# Binder mutations against a Streptomyces retropepsin-like protease

The target is a retropepsin-like aspartic protease family protein from Streptomyces, possibly a single domain of it. Its site includes the Asp31–Ser35 loop, the Gly114–Tyr120 stretch and the surface around Ile58, Val61 and Ile90.

Target sequence: MPLDVVSRGGQTIAFVPVSINGKGPFRFVLDTGASSSAVDDDVARQLRLPRTGRRQPITGVVGTQQVPVVELHRWKVGTIRLAPADATVIDMRIQKGGPDIQGLLGSDVLSRFGSITVDYRHEVLRLPAD

Starting design, a 92-residue minibinder: DKEEKLLKKYKKKFEELEKEFEEKEKEVLNKPIPIKFGKGGKPPPDPDGYYLQTILFYLFLFKEFEKLAKKRDFEGLKRIELIFLFFFFFYQ

Backbone model:
Amino acid sequence: MPLDVVSRGGQTIAFVPVSINGKGPFRFVLDTGASSSAVDDDVARQLRLPRTGRRQPITGVVGTQQVPVVELHRWKVGTIRLAPADATVIDMRIQKGGPDIQGLLGSDVLSRFGSITVDYRHEVLRLPAD
Amino acid sequence: DKEEKLLKKYKKKFEELEKEFEEKEKEVLNKPIPIKFGKGGKPPPDPDGYYLQTILFYLFLFKEFEKLAKKRDFEGLKRIELIFLFFFFFYQ
Repeated sequence: MPLDVVSRGGQTIAFVPVSINGKGPFRFVLDTGASSSAVDDDVARQLRLPRTGRRQPITGVVGTQQVPVVELHRWKVGTIRLAPADATVIDMRIQKGGPDIQGLLGSDVLSRFGSITVDYRHEVLRLPAD
Repeated sequence: DKEEKLLKKYKKKFEELEKEFEEKEKEVLNKPIPIKFGKGGKPPPDPDGYYLQTILFYLFLFKEFEKLAKKRDFEGLKRIELIFLFFFFFYQ
């Protein structure tokens, strides 16, 4: 499936196309080392994603913030259905004019494929069920 | 001075990570990167490919953090810290 590799100022990140509830595609960062997935605040609001009633506390230099946790039931990466998962809601607007980051796709769902291959040079993500 | 505290807290970590990765980034990204997940999505015994996407995102966030700090965009810095803390919290 296609991988969108963006290089900016010598930094490289990869996005995958994610659809949720038949909407999208949304640009999710491929983040295999993250144990939990996340969605951007605007995406969660636009889709009225169901809230679990849980919040995840996150404490930093500027204080403690409580981030909502939502449910993702009907979602896909490319054309491939993902297992249902919970995701935190985080405002991912970094700068005006920067790349749109609409979510993070983590190992919580990617691990269900067992193995994947990331090919930055050819801009593809290989999944077993391709 | 929240901006300065925020910048100081993460600066050393990102400089160490950037220095370690800078020389090898081009070679690493020119090959397909297989990732075999452990049970429950845990890292494999040779986890370099597993952490690579995470490291790339950290480096991206640090560069954006530097730009926002130069502009004194405190609201932008708070957003990036939240993204970084979420990421660090779930990295381990």

Nothing here is measured; all structures and effects are predicted. Every mutation is in the binder, and each candidate is built on and compared with the current lead, initially the starting design.

## Candidate 1

I35V+L85I leaves predicted binding essentially where it was. Val35, in the binder's strand, preserves the backbone hydrogen bond to target Ile116 and the packing on Thr32 and Ile116. Ile85, in helix 3, still meets target Ile58 and adds Gly60. These conservative hydrophobic exchanges appear tolerated, but are not retained.

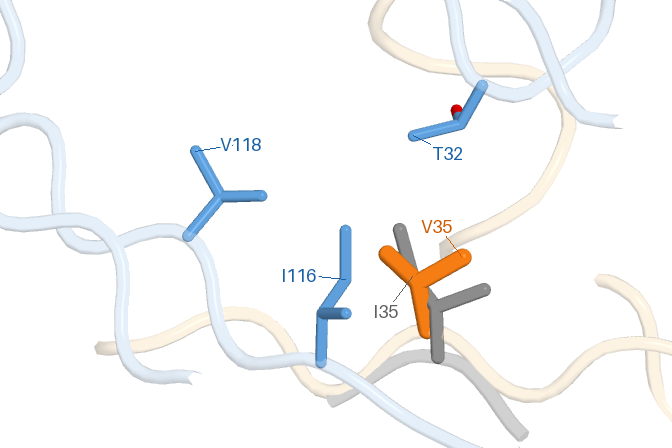
I35V near Thr32, Ile116 and Val118, with the old side chain gray, the new one orange and target residues blue. Throughout, dashed lines are the polar contacts of just the one model drawn; the text follows the consensus of the predictions, so the two can differ.

## Candidate 2

What I33A+F60H produces is much weaker predicted binding. Ala33 loses the strand's backbone hydrogen bond to target Val118 and its packing on Val118 and Tyr120. In helix 2, His60 keeps target Ile13 and gains Gln11 but gives up Pro99 and Ile101. Reduced hydrophobic coverage at either position could be responsible.

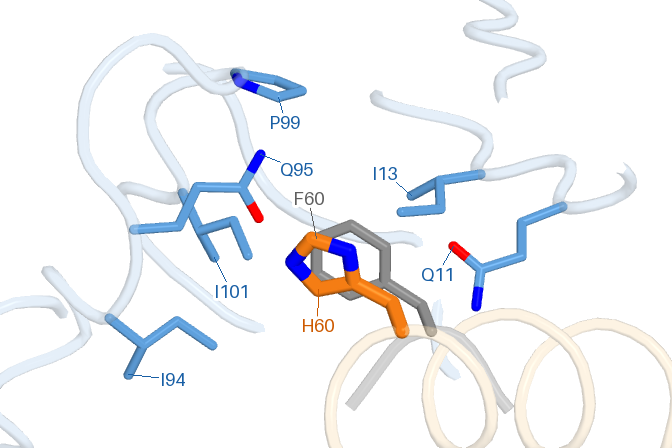
F60H with target Gln11, Ile13, Pro99 and Ile101.

## Candidate 3

The mutant P34H+F90H is classed as neutral in predicted affinity. His34 hydrogen-bonds to target Thr117, which proline only grazed, and His90 bonds to target Ser35, where phenylalanine had no stable contact. Such bonds may merely replace bonds to water.

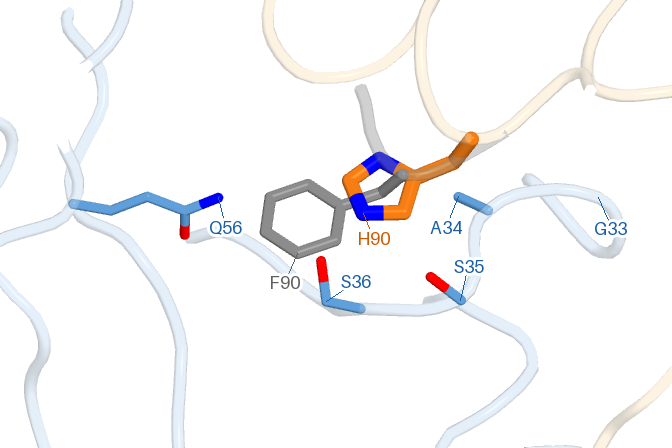
F90H with target Ala34, Ser35 and Ser36.

## Candidate 4

Predicted affinity after F60S+R79M is reduced. Ser60 abandons the target's Ile13, Pro99 and Ile101 patch, probably being too small and polar to cover it. Met79, in helix 3, stays against target Asp91 but loses arginine's packing and hydrogen bond at Arg93. The two effects cannot be separated.

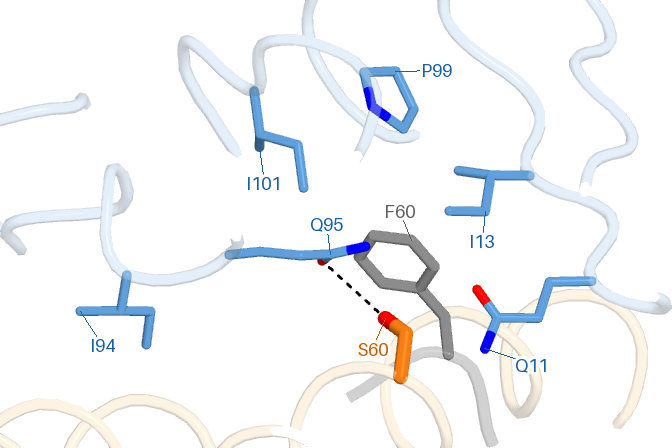
F60S with target Ile13, Pro99 and Ile101.

## Candidate 5

L68I+F90I moves predicted binding in neither direction. Position 68 shifts from target Gln95 to Ile94, while Ile90 gains contacts with target Ala34, Ser35 and Ser36. Binder Lys5 and Lys9 leave target Val61, possibly offsetting those gains.

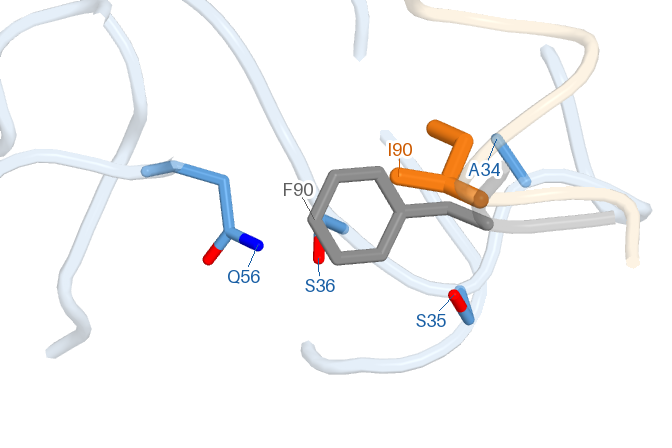
F90I with target Ala34, Ser35 and Ser36.

## Candidate 6

I35Q+L85S yields far weaker predicted binding. Gln35 keeps the backbone bond to target Ile116 but no longer packs on it or Thr32, and Ser85 only brushes target Ile58. Binder Ile33 also loses its bond to target Val118. Together with candidate 1, this suggests that at least one of the mutated positions needs a hydrophobic side chain.

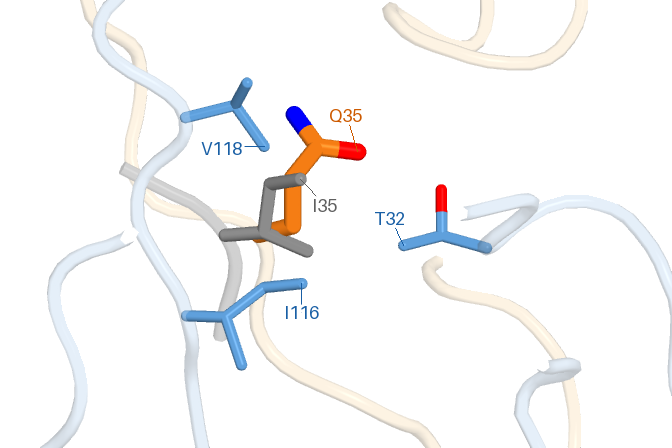
I35Q with target Thr32, Ile116 and Val118.

## Candidate 7

L29M+K78E is predicted to be affinity-neutral. Met29, in helix 1, lies against target Thr12 and Tyr120 as leucine did. Position 78 has no persistent target contact with either charge, which may explain the tolerance.

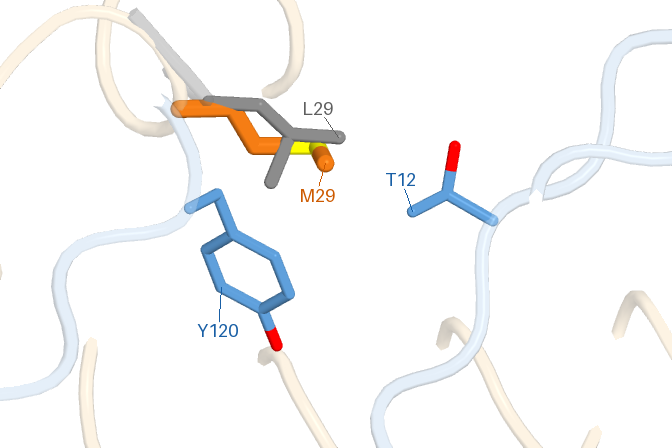
L29M with target Thr12 and Tyr120.

## Candidate 8

Modelled affinity after Q53T+L85I is about unchanged. In helix 2, the shorter Thr53 loses target Tyr120 but still hydrogen-bonds to Thr32 and adds bonds to the Leu30 and Thr32 backbone, apparently an even trade. Ile85 extends its packing from target Ile58 to Thr59 and Gly60.

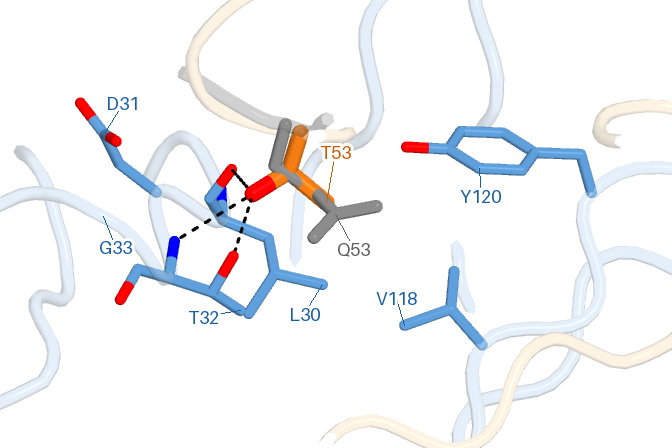
Q53T with target Leu30, Thr32 and Tyr120.

## Candidate 9

F86L+F90N pushes predicted binding upward. Leu86, in helix 3, retains target Ile58 and Ile90 and trades Thr88 for Gln56 and Val67. Asn90 only skims target Ser35. Leucine may fit this largely nonpolar surface better, and asparagine may suit an exposed position, though neither is tested alone. This becomes the current lead.

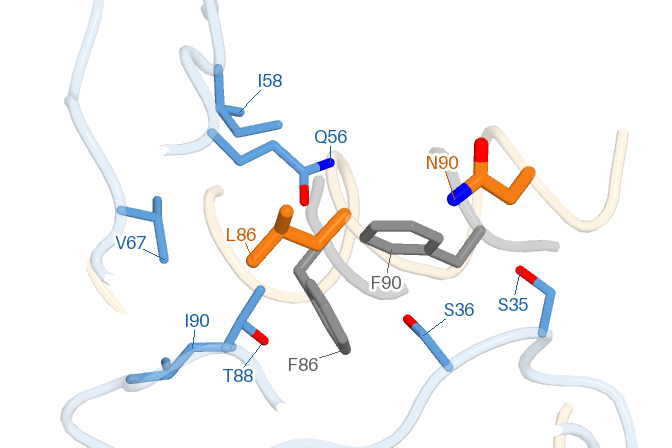
F86L+F90N with target Ser35, Gln56, Ile58, Val67 and Ile90.

## Candidate 10

What E64T+F89S produces is tighter predicted binding. Thr64 packs on target Ile94 and Gln95 just as glutamate did, and position 89 has no lasting contact before or after. The mutated residues' contacts therefore do not explain the gain, although binder Arg79 now forms a salt bridge with target Asp91. Both mutations are carried forward.

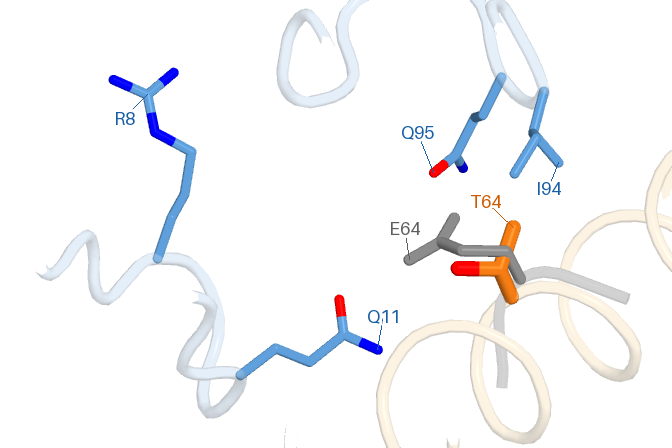
E64T with target Ile94 and Gln95.

## Candidate 11

I80A+L86Y is classed as strongly affinity-reducing in the prediction. Ala80 still touches target Ile94, and Tyr86 keeps target Ile58 and Ile90 while adding hydrogen bonds to Ser36 and Thr88. Elsewhere, binder Leu6 and Phe74 lose target Val61 and Val62, respectively. Tyrosine's bulk may displace helix 3, or alanine may leave it underpacked.

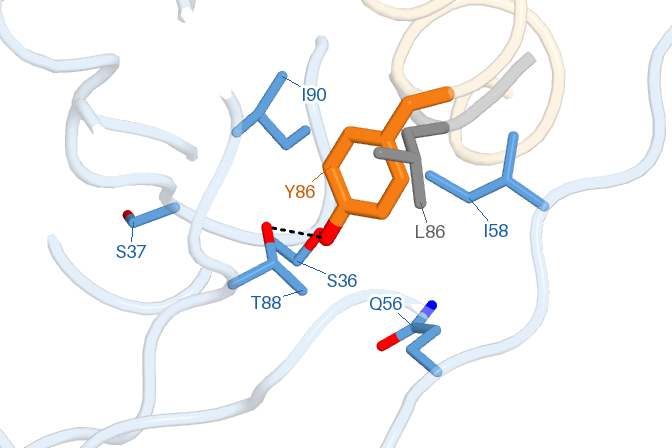
L86Y with target Ser36, Ile58, Thr88 and Ile90.

## Candidate 12

Predicted affinity after V28A+I35V+I80V+F87S is improved. Ser87 exchanges phenylalanine's packing on target Ala34, Ala38, Ile90 and Leu104 for a hydrogen bond to Asp31. Val35 and Val80 preserve their predecessors' contacts, and position 28 remains off the interface. A small hydroxyl plausibly suits the carboxylate better than a ring does, but its contribution is not isolated. All four mutations enter the current lead.

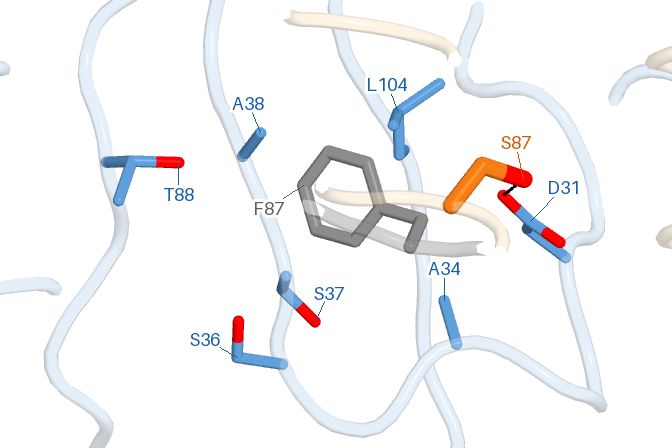
F87S with target Asp31, Ala34, Ala38 and Leu104.

## Candidate 13

I33L+P34T+Y50W+E81D drives predicted binding sharply downward. Leu33 keeps the bond to target Val118 but loses Tyr120, while Thr34 gains a bond to target Thr117. Trp50, in helix 2, forfeits tyrosine's backbone bonds to target Thr32 and Gly33. The shorter Asp81, in helix 3, loses glutamate's packing on target Gly60 and bond to the Val61 backbone. Any of these losses could contribute.

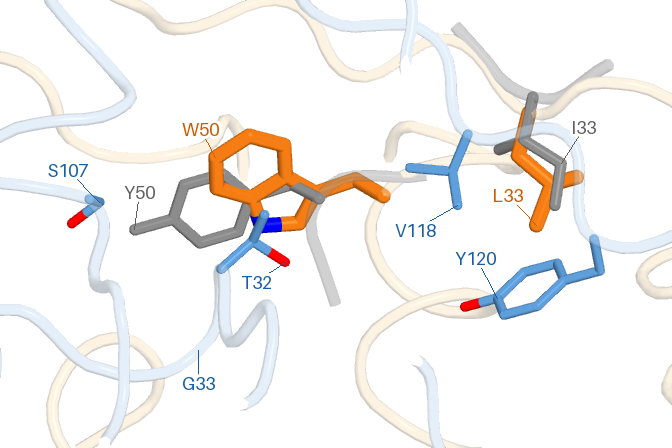
I33L and Y50W with target Thr32, Gly33, Val118 and Tyr120.

## Candidate 14

Y50W+E81D gives much weaker predicted binding, so this pair suffices without the strand mutations. Here Trp50 keeps the bond to target Thr32 and Asp81 the bond to target Val61, but the Gly33 bond and Gly60 packing are again lost. Binder Thr54 also loses its bonds to target Asp31 and Gly33, suggesting that the larger ring may unseat helix 2.

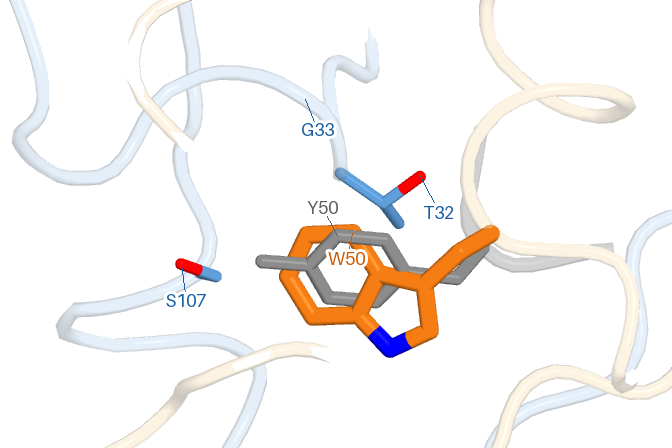
Y50W with target Thr32, Gly33 and Ser107.

## Candidate 15

The mutant L6E+R79K is predicted to be strongly affinity-reducing. Glu6, in helix 1, scarcely reaches target Val61, against which leucine packed. Lys79 preserves the salt bridge to target Asp91 and adds a bond to the Arg93 backbone. Placing a charge beside the nonpolar valine seems the likelier cause, although the pair is only tested together.

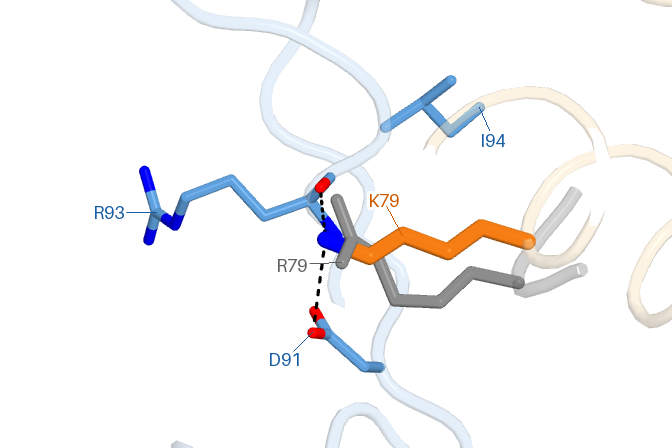
R79K with target Asp91, Arg93 and Ile94.

## Candidate 16

Computed affinity after K13Y+L85Q is greatly reduced. Position 13 remains away from the target, Gln85 still packs on target Ile58, and binder Phe74 loses target Val62. The contacts explain little, though a polar amide may be a poor partner for Ile58, consistent with the serine in candidate 6.

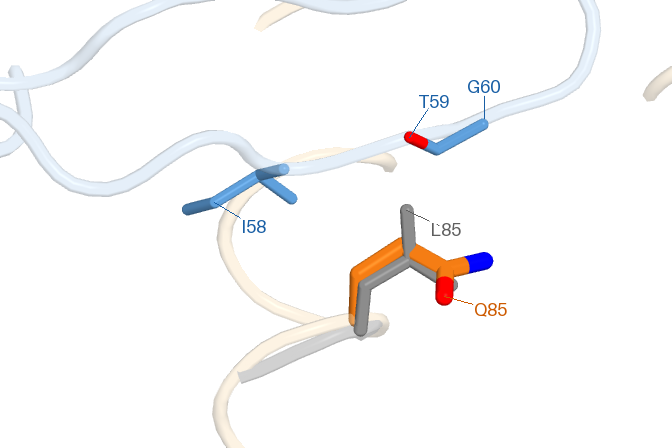
L85Q with target Ile58, Thr59 and Gly60.

## Candidate 17

I33H+L56Y pushes predicted binding downward. His33 keeps isoleucine's contacts with target Val118 and Tyr120, and Tyr56, in helix 2, adds target Thr12 to its Tyr120 contact. However, binder Val35 and Tyr50 lose packing and a backbone bond, respectively, at target Thr32. Two rings beside Tyr120 may shift the neighbouring interface.

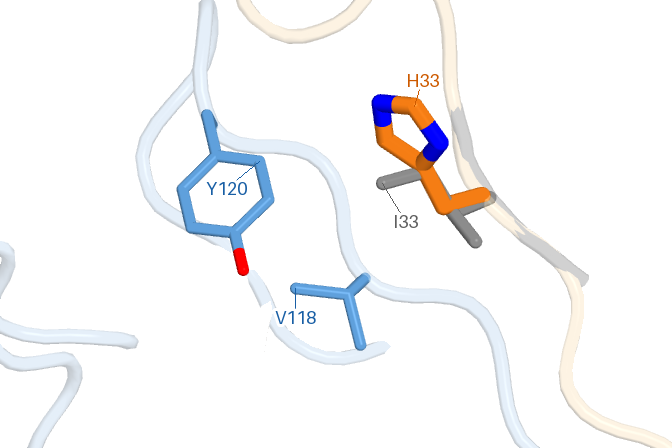
I33H with target Val118 and Tyr120.

## Final design and target preferences

Candidate 12 is the best design overall, carrying V28A+I35V+E64T+I80V+F86L+F87S+F89S+F90N. Its predicted binding is far better than that of the starting design, and its interface is modelled with confidence.

Final sequence: DKEEKLLKKYKKKFEELEKEFEEKEKEALNKPIPVKFGKGGKPPPDPDGYYLQTILFYLFLFKTFEKLAKKRDFEGLKRVELIFLLSFSNYQ

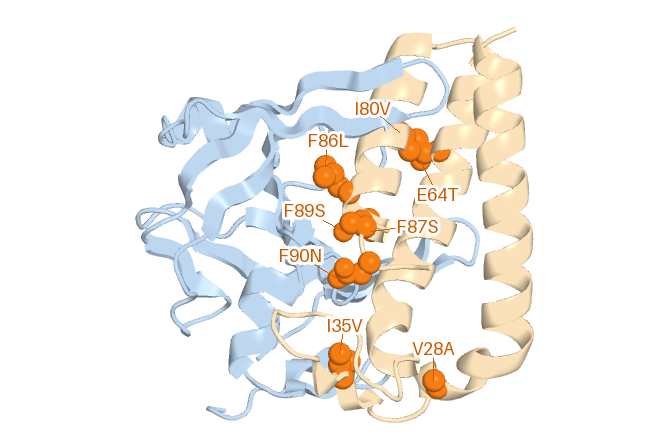
The final complex, with the target pale blue, the binder pale orange and side chains that differ from the start as orange spheres.

Because mutations always come in groups, preferences at single positions are inferences. The predictions favor a binder strand paired with target Gly114–Val118, bearing Ile33, valine or isoleucine at 35, and the unvaried Phe37. At the target's Asp31–Gly33 loop, they favor binder Tyr50 and small or polar hydrogen-bonding residues: Gln53 or Thr53, Thr54 and Ser87.

Elsewhere they mostly favor hydrophobic side chains: binder Phe57 and Phe60 over target Ile13, Leu6 against target Val61, and leucine or isoleucine at 85 with Leu86 against target Ile58. Binder Arg79 pairs with target Asp91, and Glu81 reaches the target's Val61 backbone. The improved designs also have threonine at 64 and small polar residues in place of phenylalanine at 89 and 90.

The predictions argue against polar replacements at binder positions 6, 35, 60 and 85, shortened side chains at 33 and 81, and bulkier rings at 50, 56 and 86. Added hydrogen bonds alone do not reliably improve predicted binding.